Client: The target is a thioredoxin domain-containing protein from Bacillaceae.

Target sequence: MEETTKKQVGRMKLHSIDEVEGFISSNRLAVLFISSPGCSVCQALLPRIEDMLQRQPEVELGYADASEVQEVTGKFLAFGAPTILVFAEGKEQIREGRFIRMEEFEDRLERLISMTKY

Starting minibinder: SVTFEDLSPRQKRMFRRKARRFREHYASQLKNMILIFLDEDPEPSDANIREFIREIRELMEMARQSMRKHLQYVAQQ

Consultant: Every structure and binding outcome here comes from computation rather than experiment.

Client: What does F22L do in the binder's first helix?

Consultant: The modelled interface improves. F22 lies against the target's L77 and F79, while leucine keeps only F79. The binder's R21 now meets L77, and its H70 leaves it. A smaller hydrophobic residue may let the helix settle better. This mutant becomes the template, the base for further mutations.

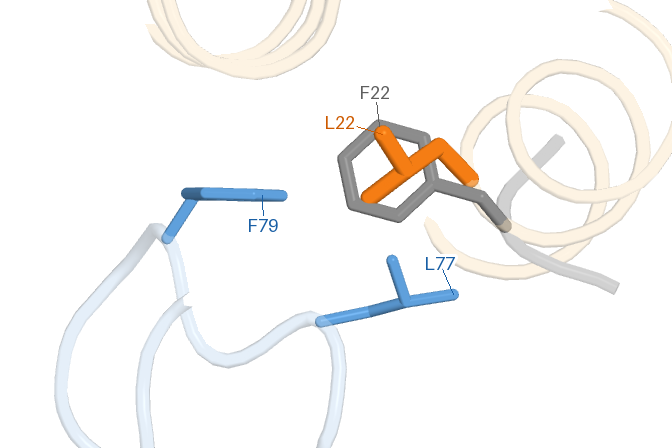
F22L beside target L77 and F79, with the old side chain gray, the new one orange and target residues blue. Each close-up shows one of several predicted models, with close polar atoms joined by dashes; only those that persist from model to model count as bonds in the text.

Client: What about L22F+L59G?

Consultant: Predicted binding is weaker, so the template stays. Position 22 trades the target's F79 for L77, and glycine in the second helix gives up L59's contact with target F99. Binder D39 also loses its salt bridge to target R101, though binder K18 gains one to E92. Undoing F22L probably costs something, and L59G's share is unclear.

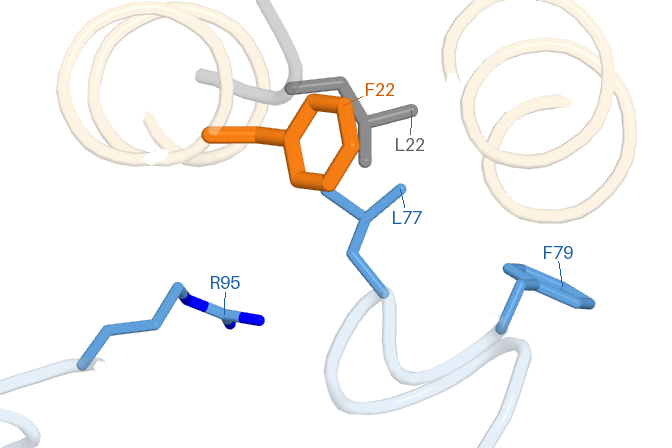
L22F beside target L77, F79 and R95.

Client: And Q29S, in the first helix?

Consultant: It is predicted to bind far worse. Q29 rests against the target's G97 and F99 and hydrogen-bonds to the backbone of R98 and F99. With serine, no reliable binding arrangement emerges, perhaps because it is too short to reach that loop.

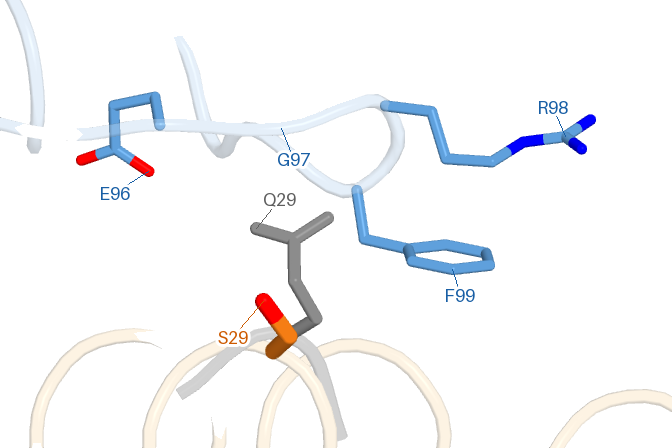
Q29S with target E96, G97, R98 and F99.

Client: How does K18G fare?

Consultant: It outperforms the template in silico by a wide margin and replaces it. In the first helix, K18 leans on the target's L77. Glycine only grazes that residue, and binder H70 regains contact with it. Removing a long, charged side chain may relieve crowding, but the contacts don't fully explain so large a gain.

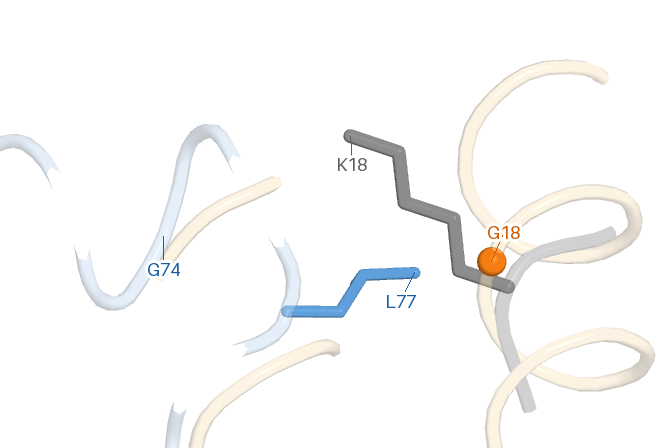
K18G near target G74 and L77.

Client: What happens with E55Q?

Consultant: Predicted binding is essentially unchanged, and the mutation is not kept. Neither side chain makes a lasting contact with the target from this second-helix position.

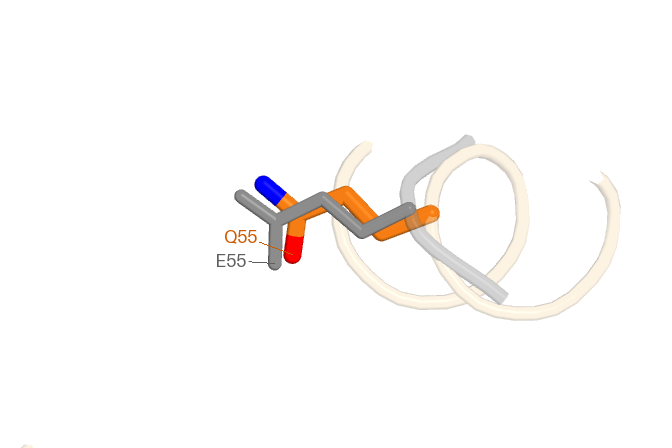
E55Q, with no target residue close enough to draw.

Client: And R21M?

Consultant: It comes out level in silico, so the template stays. In the first helix, R21 touches the target's L77 and forms a salt bridge with E92, but sits near the positive R95. Methionine lies against L77 and R95, and losing both attraction and repulsion may roughly cancel out.

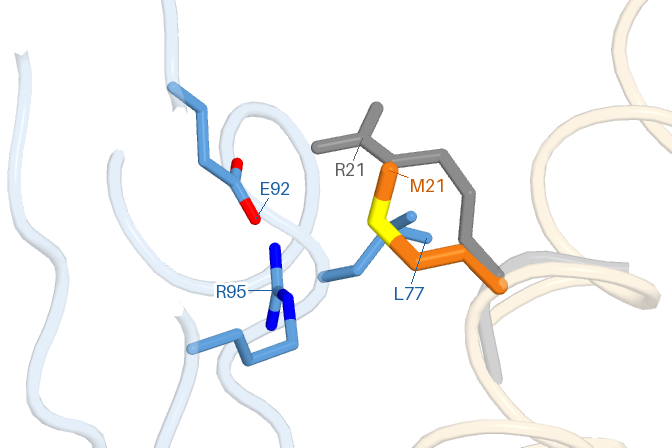
R21M among target L77, E92 and R95.

Client: What does K69I do in the second helix?

Consultant: The modelled interface deteriorates. Both side chains contact the target's F79, but binder L59 loses its contact with target F99. Isoleucine branches close to the backbone and may nudge the helix out of position.

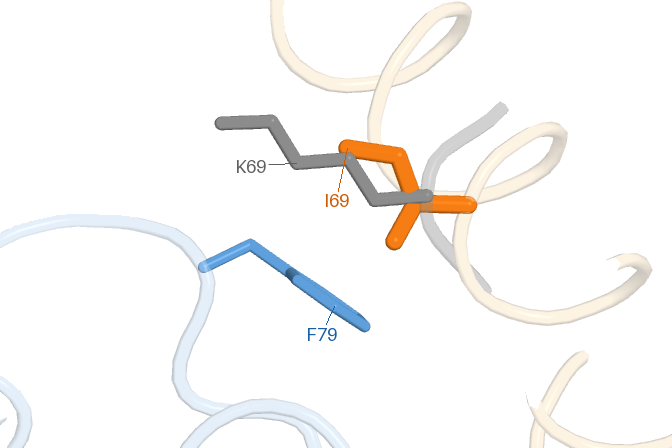
K69I beside target F79.

Client: How about L22P?

Consultant: That is computed to be highly unfavorable. L22 sits against the target's F79, whereas the proline mutant cannot be placed on the target with confidence. Proline lacks the backbone hydrogen-bond donor a helix relies on, so it probably distorts the first helix.

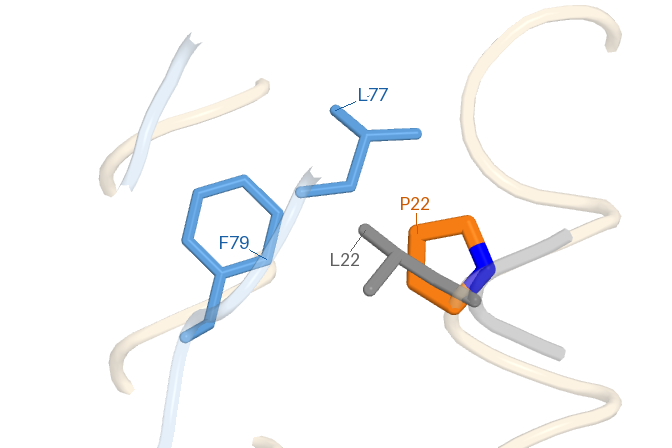
L22P near target L77 and F79.

Client: What comes of M33A+E55Q?

Consultant: Predicted binding is stronger, and this becomes the template. Alanine keeps the first helix's contact with target F99, which binder Q55 and I36 now also reach. Binder E58 gains a salt bridge to target R98, and binder M62 meets G80. E55Q alone makes no difference, so M33A seems needed, perhaps to make room around F99, though the two may work together.

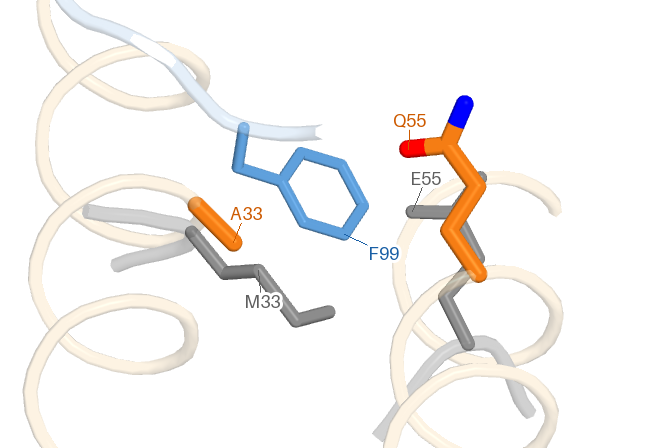
M33A+E55Q around target F99.

Client: And Q29L+A33M?

Consultant: This mutant underperforms badly in silico. Leucine still touches the target's G97 and F99, but cannot make glutamine's hydrogen bonds to E96 and the loop backbone. Methionine contacts F99 while binder Q55 loses it, and binder H25 and N32 lose contacts with E96. The missing hydrogen bonds probably matter, but both mutations may contribute.

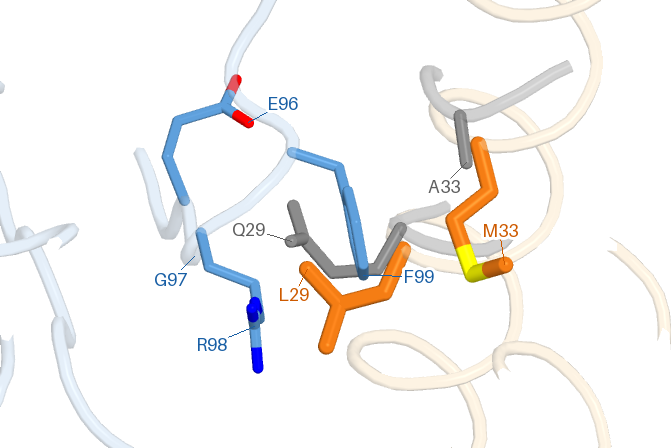
Q29L+A33M with target E96, G97, R98 and F99.

Client: What does R21L give?

Consultant: The modelled interface is about as good as before, and R21 stays. Like methionine, leucine rests against the target's L77 and R95, shedding both the E92 salt bridge and the like charge near R95.

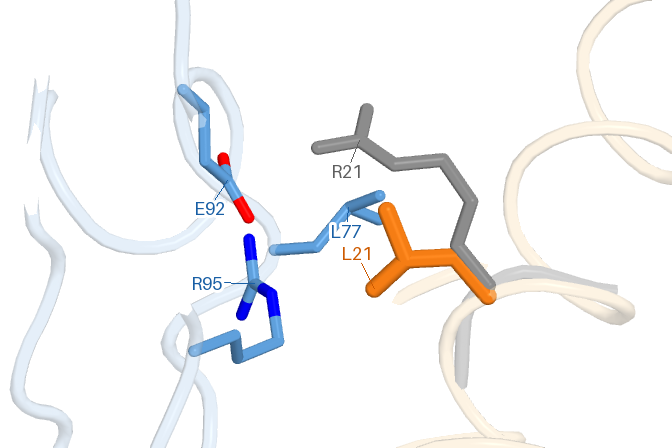
R21L among target L77, E92 and R95.

Client: How does Q29R+K69L do?

Consultant: It is predicted to bind much worse. Arginine gains a salt bridge to the target's E96, but bonds to the backbone of G97 and R98 instead of R98 and F99. Binder H25 and N32 lose their E96 contacts, while L69 still meets target F79. Arginine may fit the loop poorly, though K69L could share the blame.

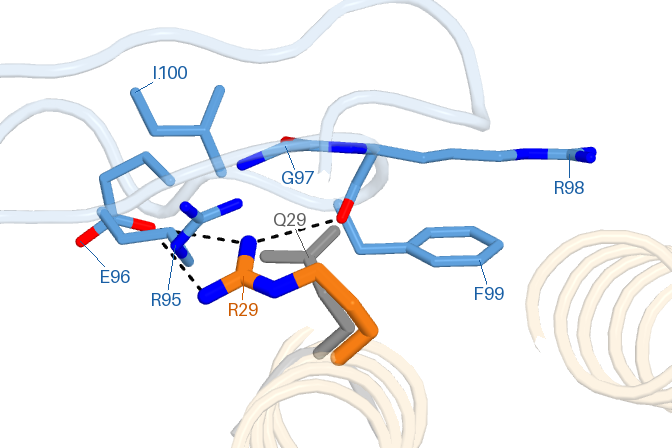
Q29R with target R95, E96, G97, R98, F99 and I100.

Client: And R21K?

Consultant: Predicted binding holds steady, with no change of template. Lysine keeps the contact with target L77, the E92 salt bridge and the like charge beside R95, which it now also touches. Binder N32 loses its hydrogen bond to target E96 at no evident cost.

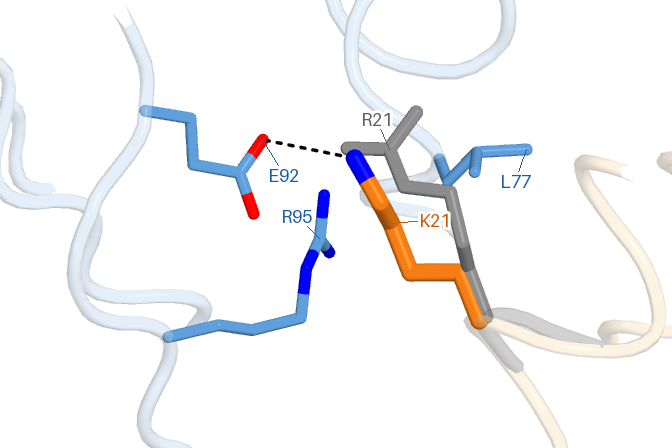
R21K among target L77, E92 and R95.

Client: What about R21L+Y26F?

Consultant: The pair is computed to be neutral and is not carried forward. Leucine again trades charge interactions for nonpolar contact at the target's L77 and R95. Y26, in the first helix, only brushes target G80, so there is probably little to lose when phenylalanine makes no lasting contact.

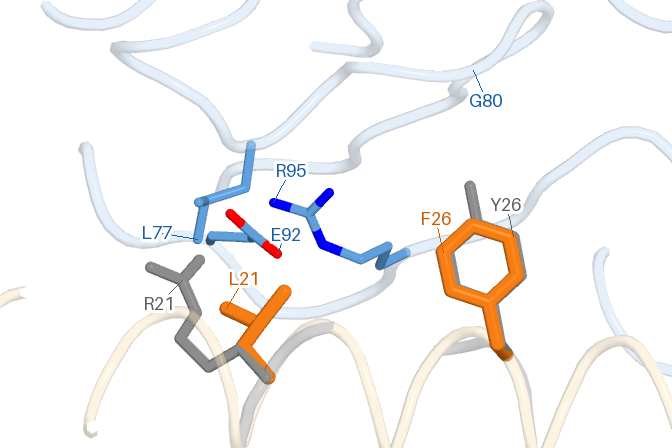
R21L+Y26F with target L77, G80, E92 and R95.

Client: What happens with Q29W?

Consultant: The modelled interface deteriorates sharply. Tryptophan merely skims the target's G97, R98 and F99, with none of glutamine's hydrogen bonds. Binder N32, Q55 and M62 lose contacts with target E96, F99 and R98 respectively, suggesting that the ring is too bulky here.

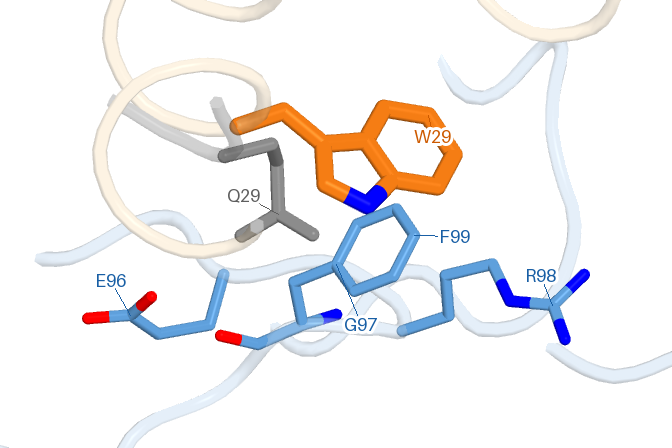
Q29W with target E96, G97, R98 and F99.

Client: And M62E+H70L, both in the second helix?

Consultant: It roughly matches the template in silico and is not adopted. Glutamate keeps methionine's contact with target G80 and forms a salt bridge with R98. L70 retains target F79, but both it and binder L22 lose L77. Gains and losses may offset each other.

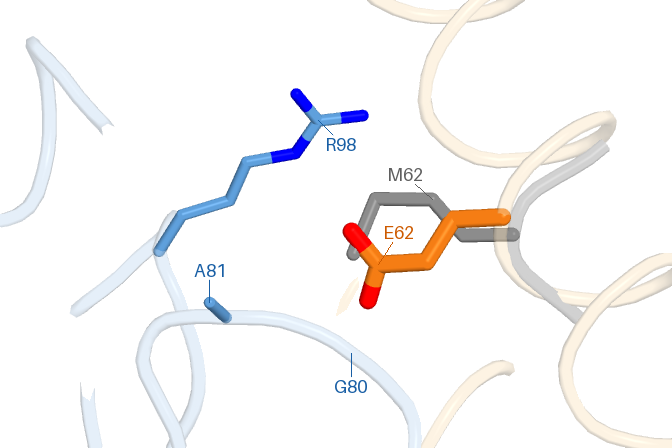
M62E near target G80, A81 and R98.

Client: Which design is best overall?

Consultant: The one carrying K18G+F22L+M33A+E55Q, which is predicted to bind far better than the start and has a confidently modelled interface.

Its sequence: SVTFEDLSPRQKRMFRRGARRLREHYASQLKNAILIFLDEDPEPSDANIREFIRQIRELMEMARQSMRKHLQYVAQQ

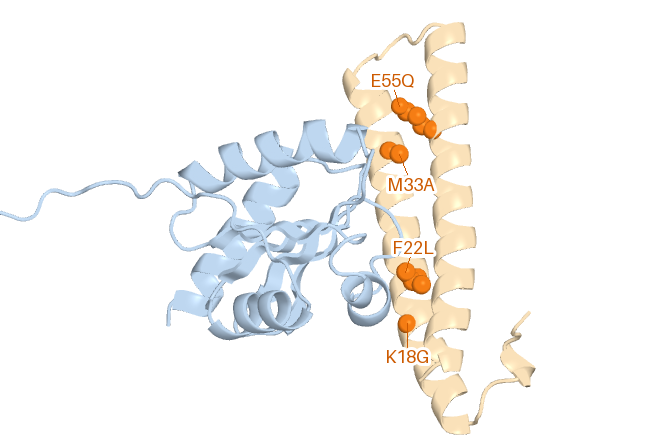
The final complex, with the target pale blue, the binder pale orange and side chains that differ from the start as orange spheres.

Client: So what does this target want from a binder?

Consultant: The predictions favor covering two patches. At the target's E96 to R101 stretch, they favor glutamine at binder position 29, hydrogen-bonding alongside N32 to E96 and the loop backbone. Target F99 is best surrounded by a small A33 together with I36, Q55 and L59, while the binder's acidic D39 and E58 pair with target R101 and R98.

At the target's hydrophobic L77 and F79, they favor leucine over phenylalanine at binder position 22, glycine over lysine at 18, and lysine over isoleucine at 69. Position 21 accepts either positive or aliphatic side chains.

They argue against proline at 22 and against replacing Q29: every mutant with a shorter, nonpolar, charged or bulkier residue there, alone or with another mutation, has much weaker predicted binding.